Client: My target is a DUF2267 domain-containing protein from Actinomycetota: MRYQELLDEVRRAGVPEPVEVTVSAVLTALGEELPSGTAGYLAPNLPTEVGSRVRRRRPSDDEGAHMDRSRFLYRVAQRGGCEPDEAGERVRTVLTAVAHGVPDAVMVDVAVAVPEDLLDLIPAPPGRI

The starting design is an 85-residue minibinder: DELEEKLWEKLREIWRIQVKIAKVARRKGLPEDFIDDIWRIFYEAKDKAFDAVEKNTDEALEEAIEYLEEKIEFLEEILEDLENQ

Structure prediction before any mutation:
Amino acid sequence: MRYQELLDEVRRAGVPEPVEVTVSAVLTALGEELPSGTAGYLAPNLPTEVGSRVRRRRPSDDEGAHMDRSRFLYRVAQRGGCEPDEAGERVRTVLTAVAHGVPDAVMVDVAVAVPEDLLDLIPAPPGRI
Amino acid sequence: DELEEKLWEKLREIWRIQVKIAKVARRKGLPEDFIDDIWRIFYEAKDKAFDAVEKNTDEALEEAIEYLEEKIEFLEEILEDLENQ
């Protein structure tokens, strides 16, 4: 998918400028929580300008690195410059735009890989047409 | 339109249940063709929903909602059975 098309869709959904910051915030936070294999499957389907955001290094740690919904949304809000209660809508908006531009199987793998309490933030694959 | 919004919410519910089924099935080592058969239900539900929205009549939308509600009940039973194994 093309970077400008991704940004335009997020902008049309009402995300304040600069939309690049919101897109980066969402994808960086998502990449930190995805297994490296899933991140490696997602990244090639994204615009080059943001593909590295999902390939961030895993935290040096441990078994206890479960992401809960509140921590995830807090990270998105902090990086994106919005209130935590706005972050969920920002995540859904960005990931909906991503889903329009990637194969359905990619979004299925992302949804299966994230913790269950994040699942409502991951959009269903779009329609056939 | 309230019916169209309800229809999309039902489709999203099917999506969520099927992701949960896939997570549990992979964790339990079930065959991928079981998982593929379950995903077929989602794509059939999506086709039904899009067809109803294209027709854009209350009758078509209500029929699609009923169809999706039946699939939700079926999928919830599958998920419950898997979680109880």

Where do they meet?

Consultant: Along the helices and loops near the target's C-terminus. On binder helix 1, Trp15 and Val19 cover a hydrophobic patch around target Ala111, while helix 2 reaches target Val108 and the proline-rich tail. Every residue we discuss numbered above 100 is the target's, and the rest are the binder's. All structures and binding effects here are computed, not measured.

Client: What does F50E do, on helix 2?

Consultant: It is predicted to be beneficial. Neither Phe50 nor Glu50 holds a steady contact with the target, so the contacts don't explain the gain. This variant becomes the parent, the design on which further swaps are made.

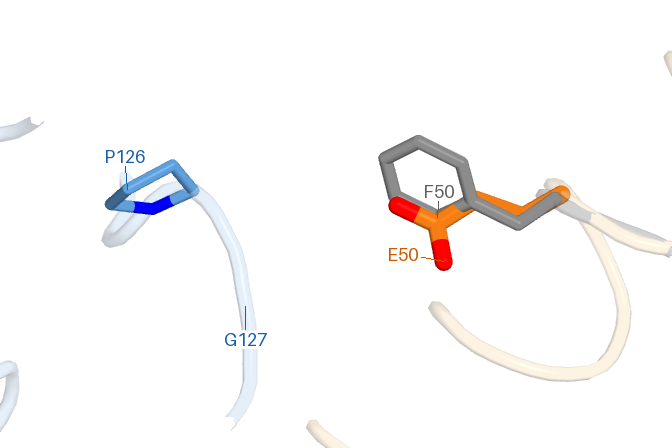
F50E near target Pro126 and Gly127, with the old side chain gray, the new one orange and target residues blue. The close-ups each come from a single predicted structure, whose polar contacts are dashed; the text goes by what most predictions agree on, which may be fewer bonds.

Client: What about W15I, R16V and A22H together, on helix 1?

Consultant: That variant is a far poorer predicted binder and is dropped. In the parent, Trp15 lies against Val108, Ala111, Pro123, Ala124 and Pro125 and hydrogen-bonds to the Ile122 backbone, whereas Arg16 only grazes Leu119, and Ala22 only grazes Val112. The variant cannot be placed reliably on the target. Losing the broad indole ring is a plausible cause, but the three swaps aren't separated here.

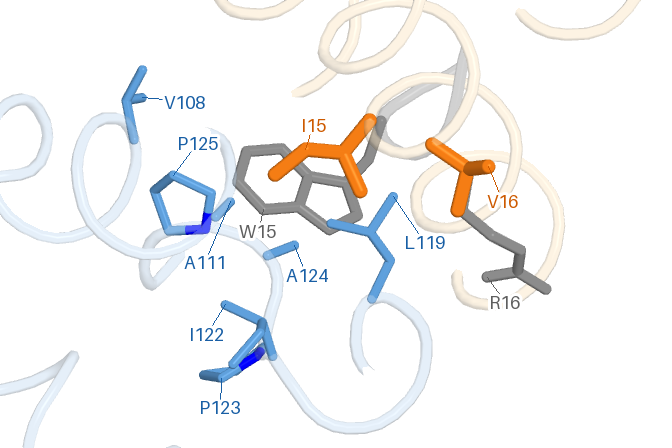
W15I and R16V, with target residues including Val108, Ala111, Leu119 and Pro123.

Client: And K23A, further along that helix?

Consultant: It comes out behind in the prediction, so Lys23 stays. The lysine rests on Val112 and hydrogen-bonds to the backbone of Ala111, Val112 and Val114, where a target helix ends and its carbonyls suit a positive amine. Alanine cannot supply those bonds, which may be why this variant's binding position is uncertain.

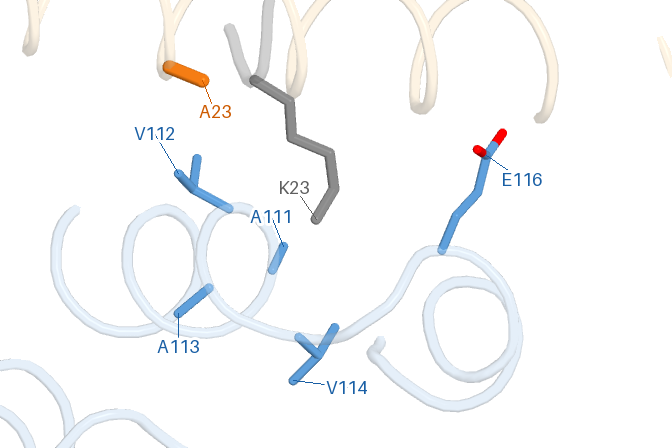
K23A beside target Ala111, Val112 and Val114.

Client: How does W15F fare?

Consultant: It is predicted to be neutral. Phe15 keeps the packing on Ala111, Pro123, Ala124 and Pro125, while giving up Val108 and the hydrogen bond to Ile122. That suggests the aromatic surface matters more than the bond. The parent keeps Trp15.

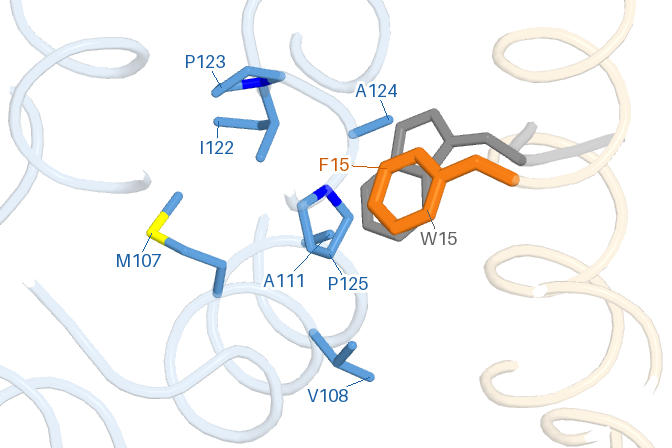
W15F among target Val108, Ala111 and Ile122 through Pro125.

Client: What happens with K23Y?

Consultant: The variant is expected to be a much weaker binder and is set aside. No dependable bound arrangement emerges, so Tyr23's contacts are unknown. Like alanine, tyrosine lacks the amine that serves the target's backbone carbonyls, and its rigid ring may also crowd the helix end.

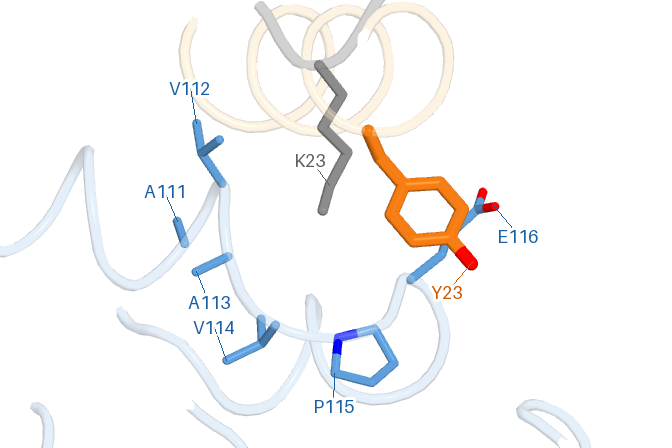
K23Y with target Ala111 through Glu116.

Client: What about E83R, on helix 3?

Consultant: This one comes out ahead in the prediction and becomes the parent. Glu83 has no lasting target contact, but Arg83 forms a salt bridge with Glu116. Elsewhere, Lys20 gains packing on Leu119, and Glu50 on Arg128. The gain could come from the new charge pair, those accompanying shifts, or both.

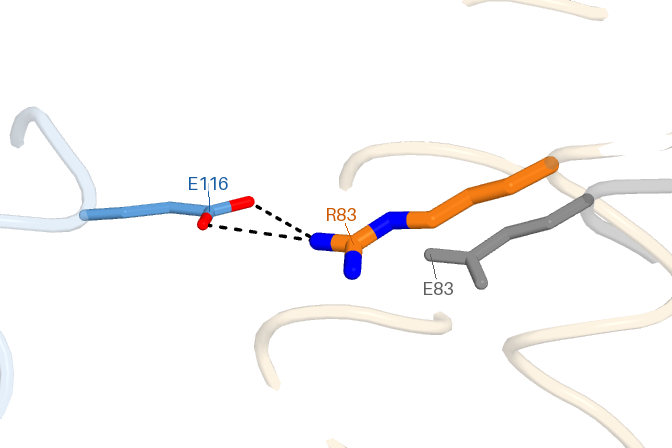
E83R and target Glu116.

Client: And L11Y, on helix 1?

Consultant: It gives a better predicted binder and is carried forward. Leu11 doesn't steadily engage the target, whereas Tyr11 lies against Ala124 and hydrogen-bonds to the Pro125 backbone. A ring tipped with a hydroxyl seems well suited to this loop. Lys46 also gains contact with Pro125, and Lys23 trades packing on Glu116 for a backbone bond to Ala111.

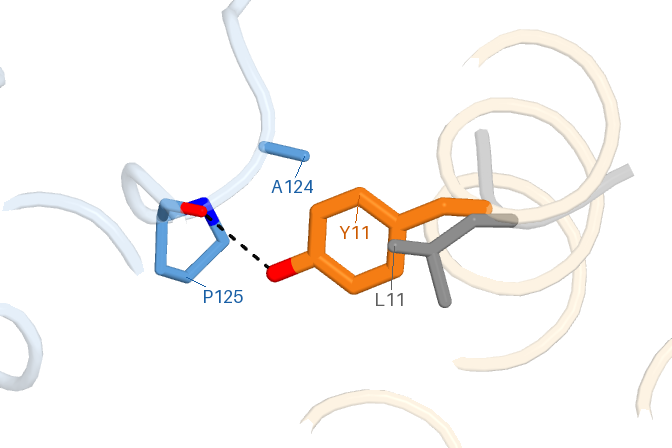
L11Y beside target Ala124 and Pro125.

Client: What does Y43H do, on helix 2?

Consultant: It is predicted to be deleterious, so Tyr43 remains. The tyrosine only brushes Val108, and the smaller, more polar histidine has no stable target contact. Arg16 loses its packing on Asp120, although Lys46 gains a salt bridge with Asp104. These mixed changes offer no clear explanation.

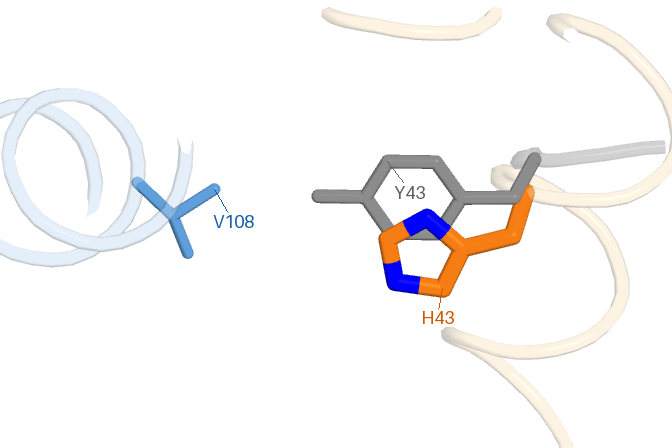
Y43H near target Val108.

Client: And its neighbor, with F42M?

Consultant: That variant is expected to be a weaker binder, and Phe42 is retained. Both side chains touch Pro125, but with methionine, Lys46 no longer packs there and Arg16 leaves Asp120. A flat aromatic ring may support the proline better than a flexible chain does.

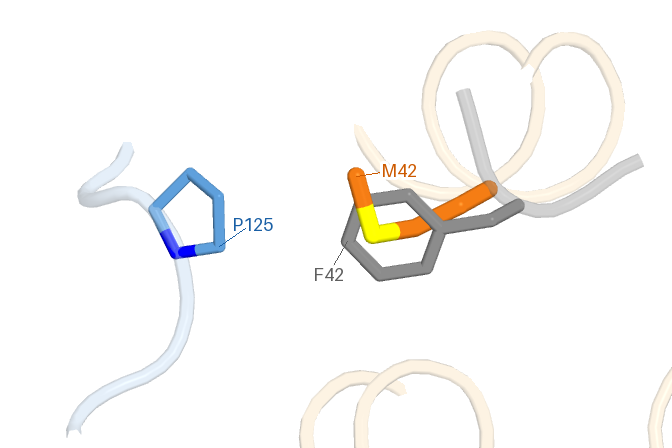
F42M beside target Pro125.

Client: How about E50S?

Consultant: The prediction puts it ahead, making it the new parent. Glu50 at this stage rests on Gly127, while Ser50 sits against Arg128 and hydrogen-bonds to its backbone, which plausibly steadies the target's tail. Lys46 also gains the salt bridge with Asp104, and Arg16 loses contact with Asp120.

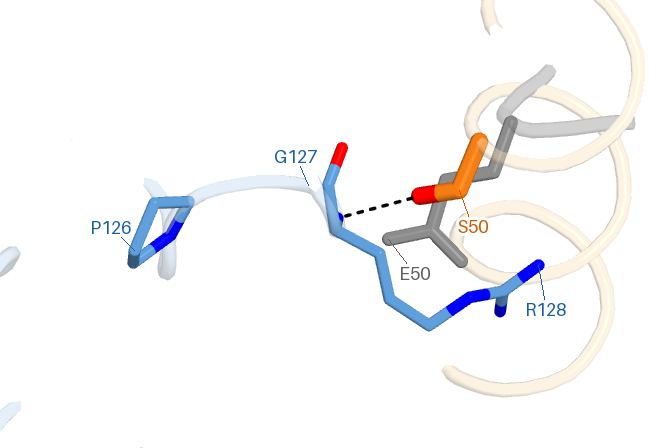
E50S with target Pro126, Gly127 and Arg128.

Client: What if R83E restores the original glutamate?

Consultant: The swap is predicted to be neutral. The salt bridge with Glu116 disappears and Glu83 finds no replacement, so that bridge appears dispensable in this parent, despite the earlier gain from E83R. With nothing gained by reverting, Arg83 stays.

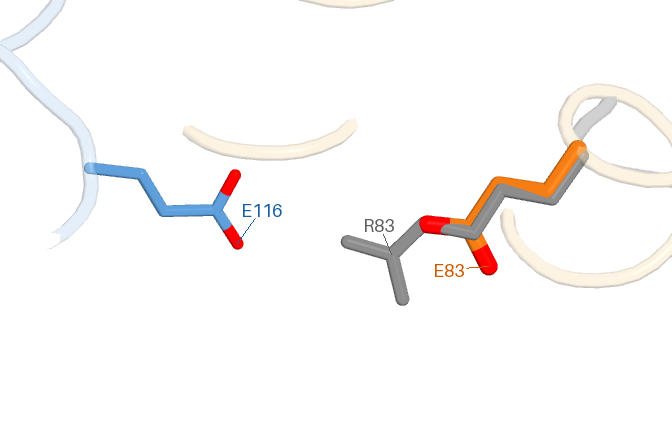
R83E and target Glu116.

Client: What about A22N, on helix 1?

Consultant: It is a poorer predicted binder and isn't kept. Ala22 scarcely reaches Val112, while Asn22 packs against it. The added contact probably comes at a cost, because a polar amide gives up water to meet a hydrophobic side chain that cannot hydrogen-bond with it.

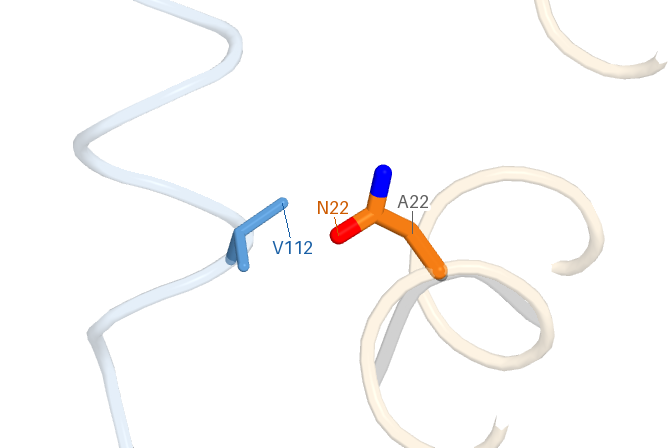
A22N beside target Val112.

Client: And D51Y, on helix 2?

Consultant: This variant falls behind in the prediction, leaving the parent unchanged. Asp51 forms a salt bridge with Arg128, whereas Tyr51 makes no persistent contact, and the bridge from Asp47 to Arg128 goes too. In this parent, the two acids seem to hold the arginine together.

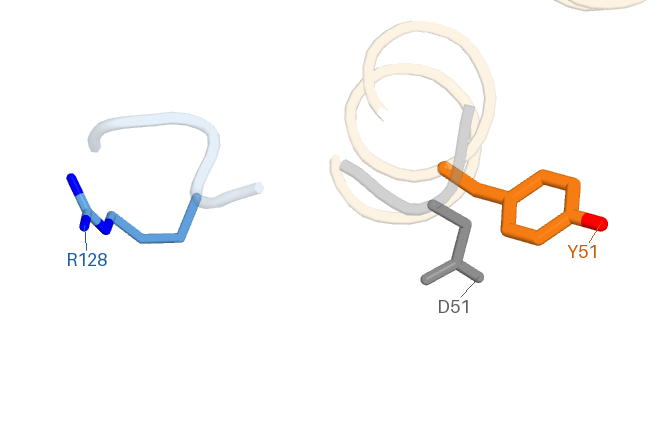
D51Y near target Arg128.

Client: How do R12E, S50E and E54K fare together?

Consultant: The combination is predicted to be beneficial, and all three swaps enter the parent. On helix 1, Glu12 hydrogen-bonds to the Ala124 backbone, where Arg12 has no steady partner. On helix 2, Glu50 keeps serine's backbone bond to Arg128 and spreads its packing across Gly127, Arg128 and Ile129. Lys54 lies against Ile129, whereas Glu54 only skims Arg128, and Val53 now meets Ile129 as well.

In exchange, Asp47 and Asp51 lose their bridges to Arg128, Phe42 leaves Pro125, and Lys46 sits near the like charge of Arg128. Broader coverage of the tail may outweigh those costs, but no single swap can take the credit.

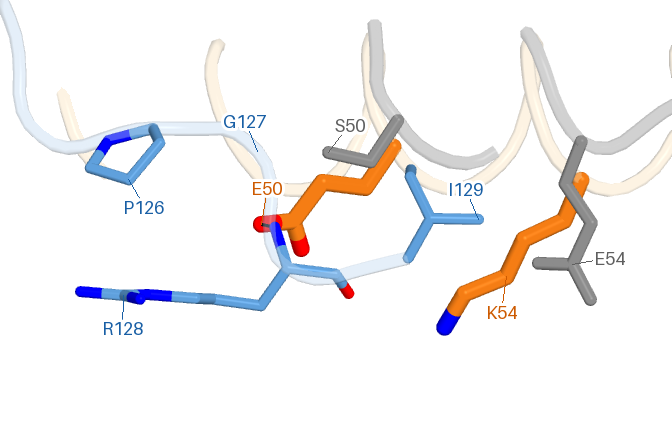
S50E and E54K with target Pro126 through Ile129.

Client: What does W15F do in this parent?

Consultant: Again it is predicted to be neutral, and Trp15 stays. This time Phe15 retains all of tryptophan's packing partners, including Val108, and loses only the bond to Ile122. That supports the inference that aromatic packing is this position's main job.

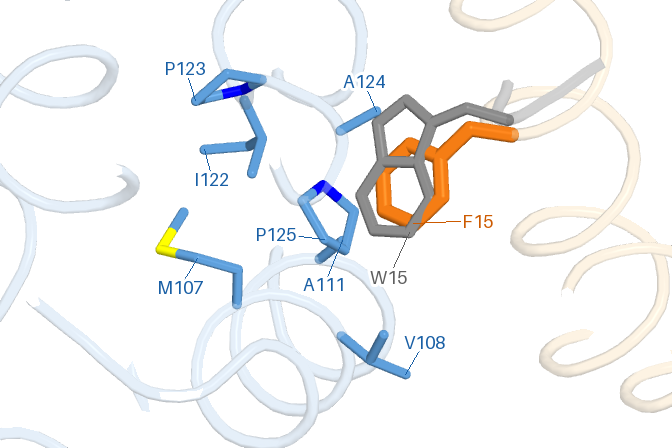
W15F with target Val108, Ala111 and Ile122 through Pro125.

Client: And R16V alone?

Consultant: It comes out level in the prediction and isn't adopted. Arg16 leans on Asp120, while Val16 makes only glancing contact with Leu119, so the arginine seems to add little. The earlier triple's large setback therefore more likely involves W15I, A22H or both, though the parent differs.

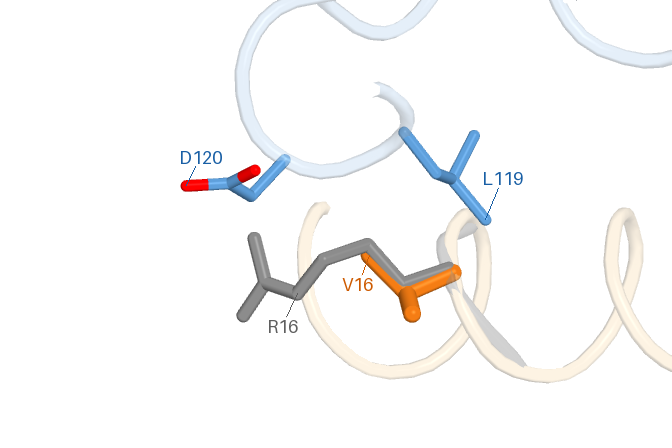
R16V near target Leu119 and Asp120.

Client: Which design is best overall?

Consultant: The one carrying L11Y, R12E, F50E, E54K and E83R. It is a far better predicted binder than the start, with a confidently modelled interface.

Its sequence is: DELEEKLWEKYEEIWRIQVKIAKVARRKGLPEDFIDDIWRIFYEAKDKAEDAVKKNTDEALEEAIEYLEEKIEFLEEILEDLRNQ

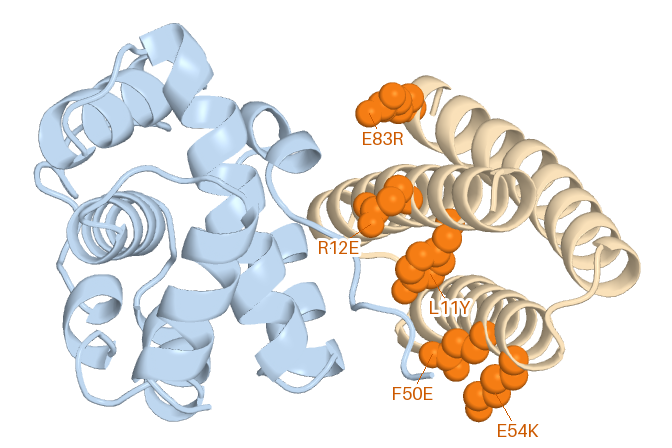
The final complex, with the target pale blue, the binder pale orange and side chains that differ from the start as orange spheres.

Client: So what does this target want from a binder?

Consultant: The predictions favor an aromatic residue at binder position 15, tryptophan or phenylalanine, against Ala111 and Pro123 through Pro125. They also favor lysine at 23 for the backbone carbonyls at the target's helix end. Val19, Trp39 and Lys46 contribute contacts too, though no variant tests them.

Along the tail, they favor packing combined with backbone hydrogen bonds: tyrosine at 11, and at 50 either serine or, alongside Glu12 and Lys54, glutamate. Salt bridges depend on context, as Arg83 and Asp51 suggest, and position 16 tolerates valine.

They disfavor alanine or tyrosine at 23, asparagine in place of the small Ala22, and the combination of W15I, R16V and A22H. In the parents where they appear, methionine at 42, histidine at 43 and tyrosine at 51 are also predicted to weaken binding.